# Reading the interface between a minibinder and a GYD family protein

The target is a GYD family protein, or possibly one domain of it: MPTYATLVDLADRDIQNAQDLATIWGDVRTEFEEQGADLRDSYAALGEHDFIILFETDDTEAAFKSALTLHRHGLEGQTMRIVDTADFSTVVDEI

The starting design is a 63-residue minibinder: PELEVDRSNPNYVDFTFGRIRIRVPPGDDNGQPFAPGSPEHEARAREFVAAARRAVAEFLAAQ

Here is the predicted structure of the unmutated complex.
Amino acid sequence: MPTYATLVDLADRDIQNAQDLATIWGDVRTEFEEQGADLRDSYAALGEHDFIILFETDDTEAAFKSALTLHRHGLEGQTMRIVDTADFSTVVDEI
Amino acid sequence: PELEVDRSNPNYVDFTFGRIRIRVPPGDDNGQPFAPGSPEHEARAREFVAAARRAVAEFLAAQ
Repeated sequence: MPTYATLVDLADRDIQNAQDLATIWGDVRTEFEEQGADLRDSYAALGEHDFIILFETDDTEAAFKSALTLHRHGLEGQTMRIVDTADFSTVVDEI
Repeated sequence: PELEVDRSNPNYVDFTFGRIRIRVPPGDDNGQPFAPGSPEHEARAREFVAAARRAVAEFLAAQ
């Protein structure tokens, strides 16, 4: 199943209440599910970005809708397709 | 905000909507990219653009 990673930032860096963040990510998870995506993992990042998330869907339109949902919650995102590196061994065997 | 589509890098289709960015390589179902310039690459890129446009339209309708 196609998997995506998003590097996420808060648009307003002054709003970092832990309860508010937990509510945001709970709502995001529910909205991803409604759109046909599965939010597999979400992490607070201690670096250049505020969060890193992984989500899966086999519907490309659902992937775009899910990425856009972040905007509704005051989040910014850079979304990319990701592939399990174990799949590289499978491709080599088929040559 | 408006959906912006950038295909200046032949390896990707880049989408921007406000502060949301999405970069996808046209590829097969296993994630292997099609050769840039191939018919498969162009068809998948058009499919991505169509999906993004529908997603933005639905997002704006739900506002």

All structures and binding effects described here come from computation, not from measurement.

The binder's third strand pairs with a target strand, making backbone hydrogen bonds to the target's Gly77 and Thr79. From this strand, binder Ile20 and Ile22 reach toward a neighboring target helix. The binder's own helix lies against that helix too, with Arg54 and Glu58 forming salt bridges to the target's Glu61 and Lys65. From the binder's second strand, Phe15 and Phe17 cover the target's hydrophobic Phe64 and Leu68.

Each candidate is made from the running best and compared with it. Its substitutions carry forward only if it scores above that design.

## 1. What does I22Q do?

Prediction: Computed binding goes down. Binder Ile22 nestles against the target's Phe64, Ala67 and Thr79, and with glutamine there the binder cannot be placed reliably. A polar amide probably suits this largely hydrophobic spot poorly.

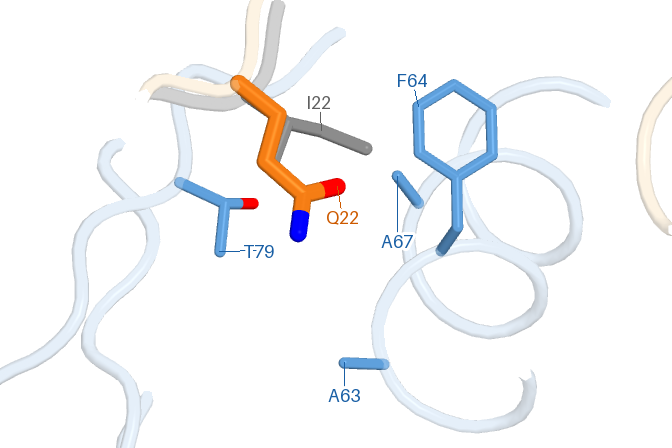
I22Q, with the old side chain in gray, the new one in orange, and target Ala63, Phe64, Ala67 and Thr79 in blue. Throughout, dashed lines are the polar contacts of just the one model drawn; a bond that most other predictions lack is treated as absent in the text.

## 2. How does F17Y compare?

Prediction: Predicted affinity is about the same, so Phe17 stays. Either ring rests on the target's Leu68, and the added hydroxyl appears to offer little.

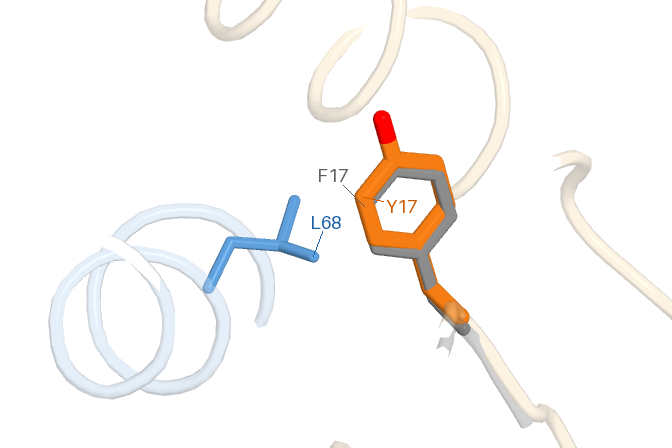
F17Y beside target Leu68.

## 3. What follows from F17V, R19K and N30L?

Prediction: This candidate is expected to be a weaker binder. In the starting design, Phe17 covers target Leu68, Arg19 forms a salt bridge with target Glu76, and Asn30 sits in a peripheral loop. No dependable binding arrangement emerges after the changes. The smaller side chain at 17 may contribute, but the effects cannot be separated here.

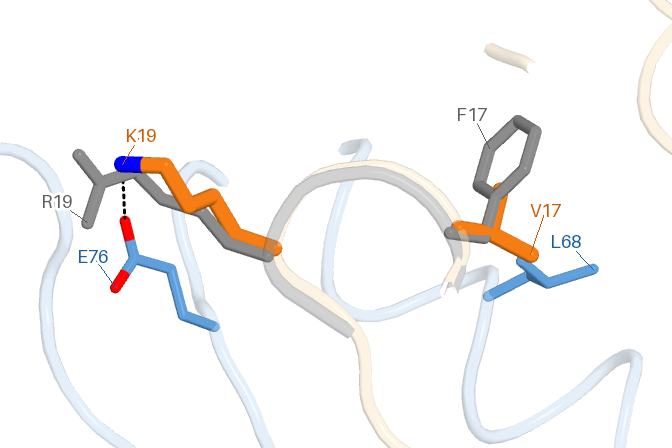
R19K and F17V with target Leu68 and Glu76.

## 4. What about I20R, Q32E and E58R?

Prediction: Computed binding goes down sharply, and the binder's placement becomes uncertain. A long, charged arginine replaces the isoleucine lying against target Ala67, His71 and Glu76. E58R puts a positive charge where target Lys65 had a negative partner. Either could be costly, while binder Gln32 only grazed the target to begin with.

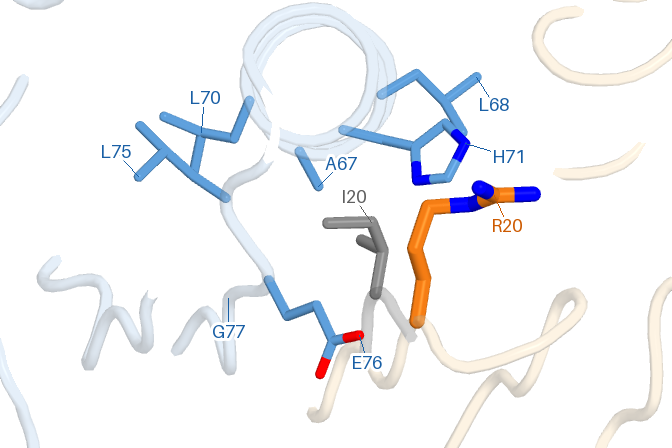
I20R among target residues including Ala67, His71 and Glu76.

## 5. How does I20S fare?

Prediction: It scores about level with the running best and is not kept. Serine gives up isoleucine's packing against target Ala67 and Glu76 but hydrogen bonds to His71 and the Gly77 backbone. Next door, binder Arg19 loses its salt bridge and backbone hydrogen bond, so gains and losses may cancel.

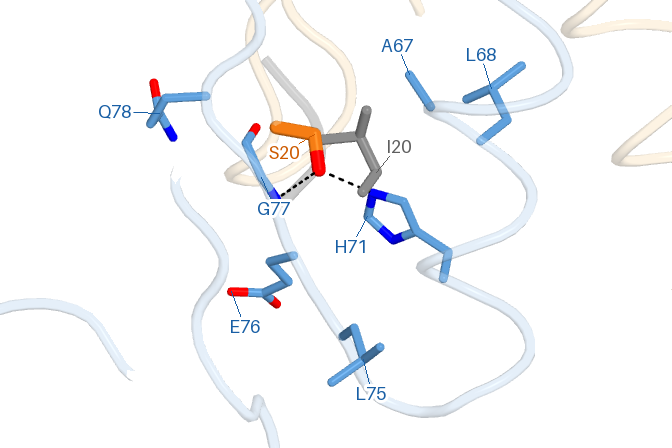
I20S near target Ala67, His71, Glu76 and Gly77.

## 6. What does I20Q do?

Prediction: Predicted affinity rises greatly, making this the running best. Glutamine keeps the packing against target Ala67 and His71 and adds hydrogen bonds to the backbone of Leu75 and Gly77. Binder Phe17 now reaches target His71 as well. Glutamine seems to fit because its carbon stem can pack while its amide tip meets polar backbone groups.

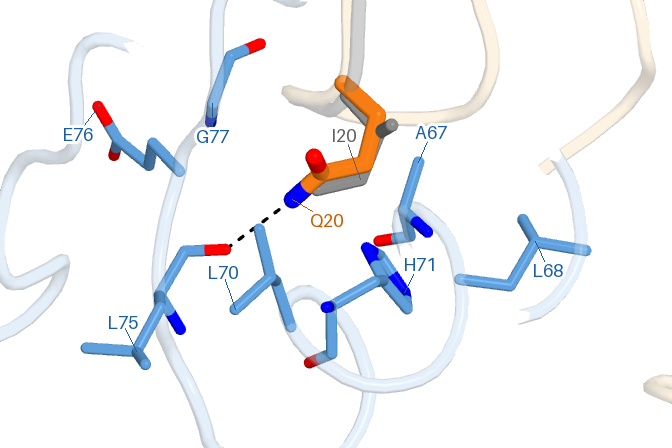
I20Q with target Ala67, His71, Leu75 and Gly77.

## 7. What happens with Q20F?

Prediction: The candidate scores far below the running best. Phenylalanine's ring cannot reproduce glutamine's hydrogen bonds to the target backbone, and it may be too bulky for the site. With no trustworthy placement of the binder, both explanations remain tentative.

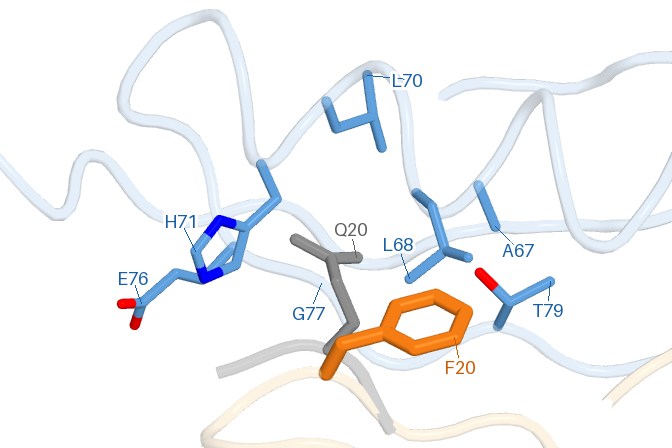
Q20F beside target Ala67, His71 and Gly77.

## 8. How do V24W, A55V and F59E fare together?

Prediction: Computed binding drops steeply. On the binder helix, Val55 touches more of the target than alanine did, while Glu59 gains a salt bridge to target Arg72 but loses phenylalanine's contact with His71. Trp24, on the third strand, finds no stable partner, and binder Pro25, Ala51 and Arg54 lose packing contacts. Added bulk or the missing aromatic ring may outweigh the new charge pair.

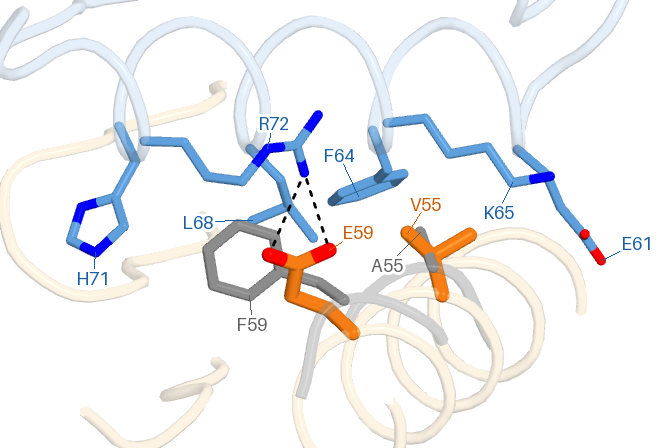
A55V and F59E facing target Phe64, Leu68, His71 and Arg72.

## 9. What does A52W do?

Prediction: This candidate is expected to be a stronger binder and becomes the running best. Ala52, on the binder helix, touches only target Phe64, whereas tryptophan spans both Phe64 and Leu68. Covering more of this hydrophobic patch apparently outweighs the contacts lost at binder Arg19, Gln20 and Ala51.

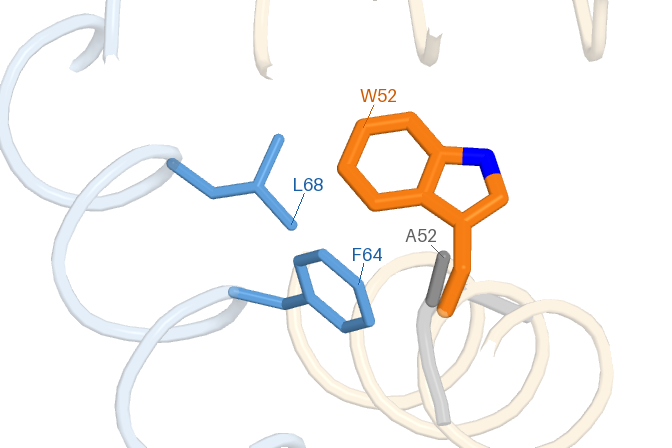
A52W with target Phe64 and Leu68.

## 10. What follows from F17Y, A51S and V56M?

Prediction: Predicted affinity falls a long way. The contacts do not explain why: binder positions 17 and 51 keep their partners, and Met56 rests on target Leu68, which valine only brushed. F17Y alone was neutral earlier, which casts some suspicion on the helix substitutions.

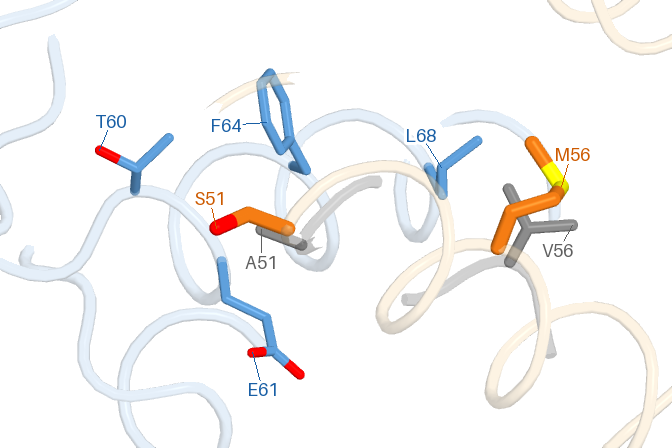
A51S and V56M near target Glu61, Phe64 and Leu68.

## 11. What about Q20S, N30D and F48L?

Prediction: Computed binding goes up, and all three substitutions join the running best. Ser20 keeps a hydrogen bond to target Gly77 and trades the one to Leu75 for one to His71. Binder Arg19 gains a backbone hydrogen bond to target Gln78 but loses its salt bridge. Asp30 stays at the fringe, where its charge might complement target Arg81, and Leu48 takes over phenylalanine's contact with target Thr60. No single substitution can claim the gain.

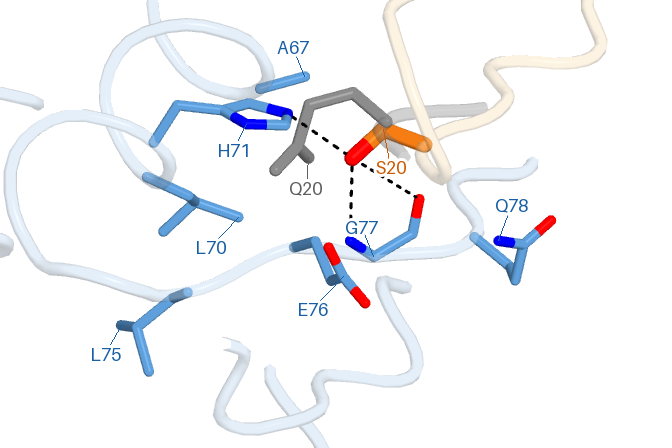
Q20S with target His71, Leu75, Gly77 and Gln78.

## 12. How do P25N, A51T and W52A compare?

Prediction: The candidate is expected to be a much weaker binder. Returning to Ala52 removes that position's contact with target Leu68, and Asn25 fails to keep proline's contact with target Arg81. Thr51 retains alanine's partners, but binder Asp29 loses its hold on target Pro2 and Arg81. Both helix and loop probably suffer.

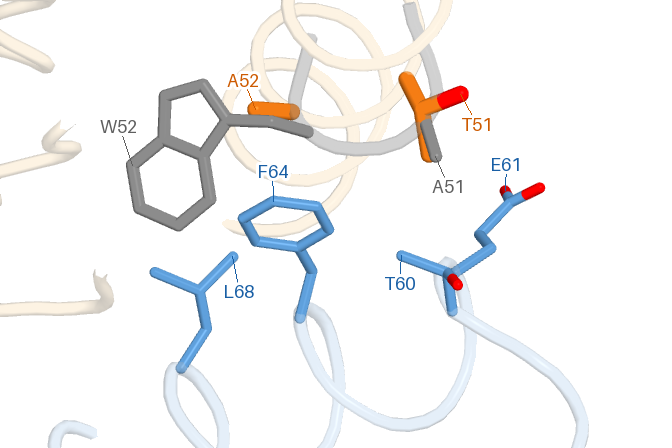
A51T and W52A beside target Glu61, Phe64 and Leu68.

## 13. What does F17V do alone?

Prediction: Predicted affinity falls. Valine still touches target Leu68 and His71, but it presumably covers them less fully than an aromatic ring does. Binder Ser20 also loses its hydrogen bond to target His71, and binder Pro25 slips off target Arg81.

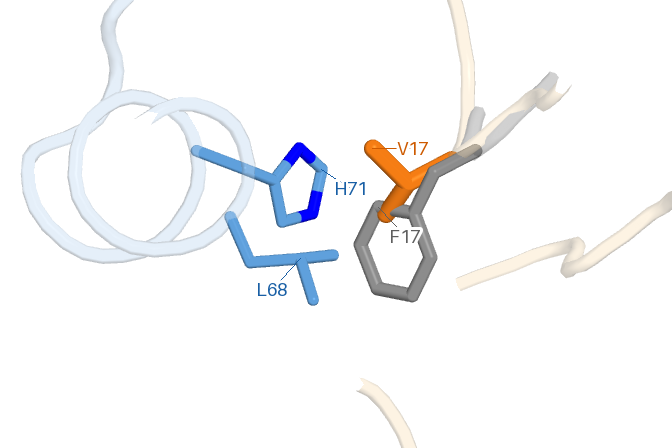
F17V with target Leu68 and His71.

## 14. What happens with R23A, L48F and R54K?

Prediction: This combination scores far below the running best. The substituted positions reveal little: Ala23 keeps the backbone pairing with target Thr79, Lys54 keeps the salt bridge to target Glu61 with less packing, and Phe48 adds contact with target Phe64. The cost may be indirect, since binder Asp29 loses its contacts and Ile22 shifts from target Ala67 toward Ala63.

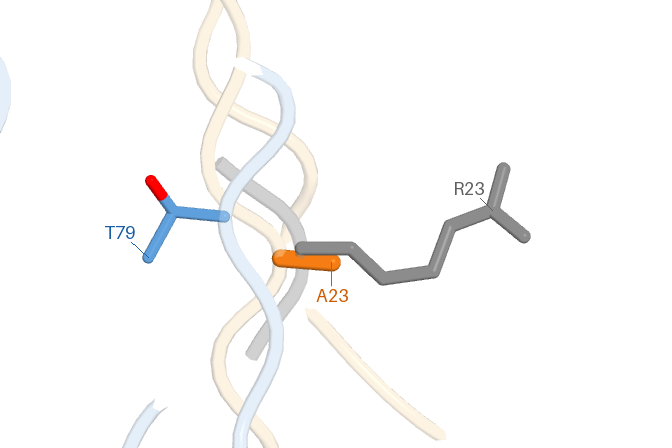
R23A next to target Thr79.

## 15. How does S20Q fare?

Prediction: Computed binding is essentially unchanged, so Ser20 stays. Glutamine exchanges the hydrogen bond to target His71 for one to the Leu75 backbone, and binder Arg19 recovers its salt bridge. Glutamine ranked well ahead of serine in the starting design, so its advantage seems to depend on the surrounding sequence.

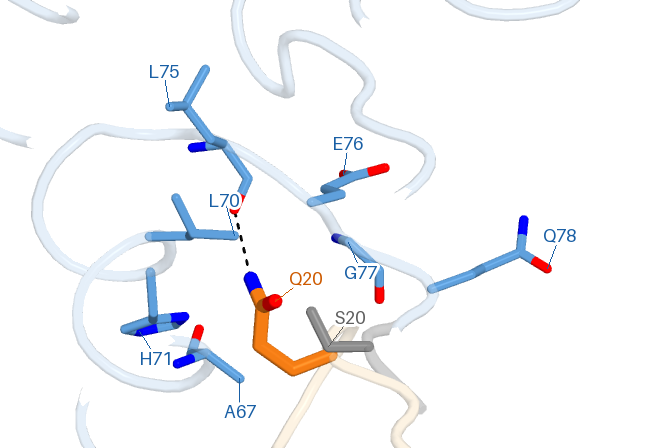
S20Q near target His71, Leu75, Glu76 and Gly77.

## 16. What does R21Y do?

Prediction: Predicted affinity falls sharply. Tyrosine preserves the backbone pairing with target Gly77 and Thr79, but it only leans on Gln78, where arginine made a hydrogen bond. Binder Arg19 loses its bond to that glutamine too, and Pro25 and Asp29 lose packing. The side chain appears to matter even when the strands stay paired.

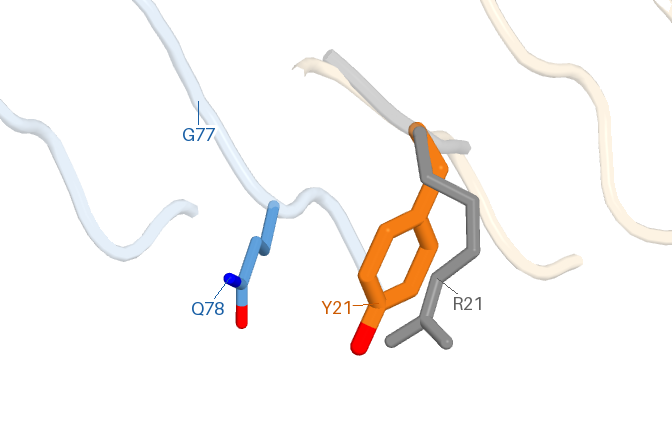
R21Y with target Gly77 and Gln78.

## 17. What follows from S20Q, W52A and L60E?

Prediction: The candidate scores below the running best. S20Q was neutral alone, and binder position 60 has no lasting target contact as either leucine or glutamate. The likeliest cause is the loss of tryptophan's reach to target Leu68, though an effect of Glu60 on the binder's own helix cannot be excluded.

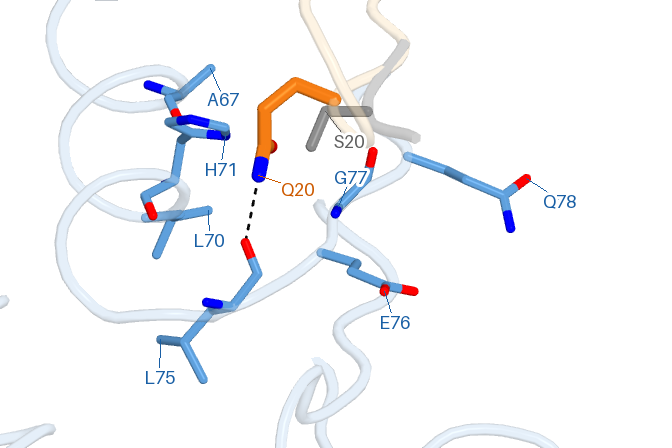
S20Q among target Ala67, His71, Leu75 and Gly77.

## 18. What about R21F, D28E and E58R?

Prediction: Computed binding goes down by a wide margin. Like tyrosine, Phe21 loses the hydrogen bond to target Gln78. Arg58 turns the salt bridge with target Lys65 into a meeting of positive charges. In the binder loop, Glu28 forms a salt bridge with target Arg81, which the shorter aspartate scarcely reached, but this apparently cannot compensate.

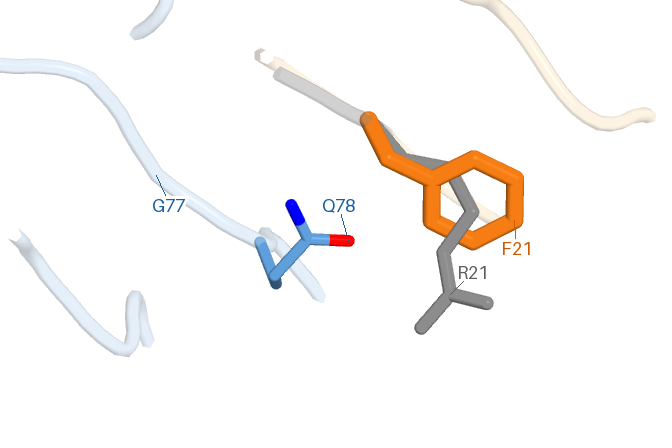
R21F beside target Gly77 and Gln78.

## What this target wants from a binder

The best design overall is candidate 11, which carries I20S, N30D, F48L and A52W and is predicted to bind far more strongly than the start.

Its sequence is: PELEVDRSNPNYVDFTFGRSRIRVPPGDDDGQPFAPGSPEHEARARELVAAWRRAVAEFLAAQ

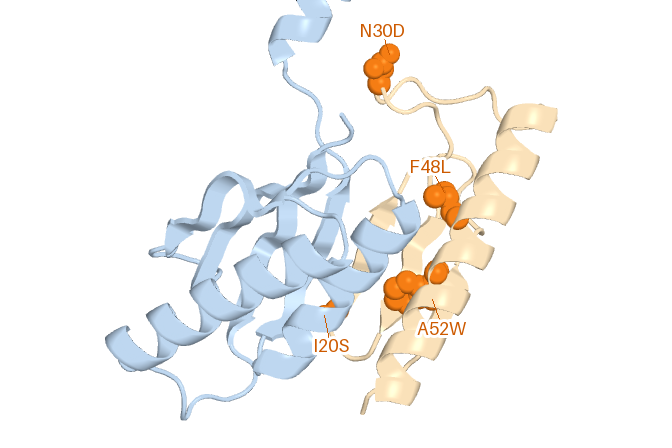
The final complex, with the target in pale blue, the binder in pale orange, and side chains that differ from the start as orange spheres.

The predictions favor a binder strand paired with the target's Gly77 and Thr79, beside generous hydrophobic cover for its Phe64, Ala67 and Leu68. On the binder, that means isoleucine at 22, an aromatic ring at 17 and tryptophan at 52, supported by Phe15 and Phe59.

Along the target strand, they favor side chains that can hydrogen bond. Binder position 21 does better with arginine than with an aromatic ring. Position 20 suits glutamine, with serine its equal in the final design. On the binder helix, the best design keeps Arg54 and Glu58 opposite the target's Glu61 and Lys65, along with small alanines at 51 and 55, although these positions were only varied in combinations.

The substitutions most clearly disfavored are glutamine at 22, phenylalanine at 20, tyrosine at 21 and valine at 17. A positive charge at 58 also looks best avoided, since both candidates carrying it score far below their running best. An added salt bridge at the rim does not rescue predicted affinity in candidates that give up existing packing or hydrogen bonds.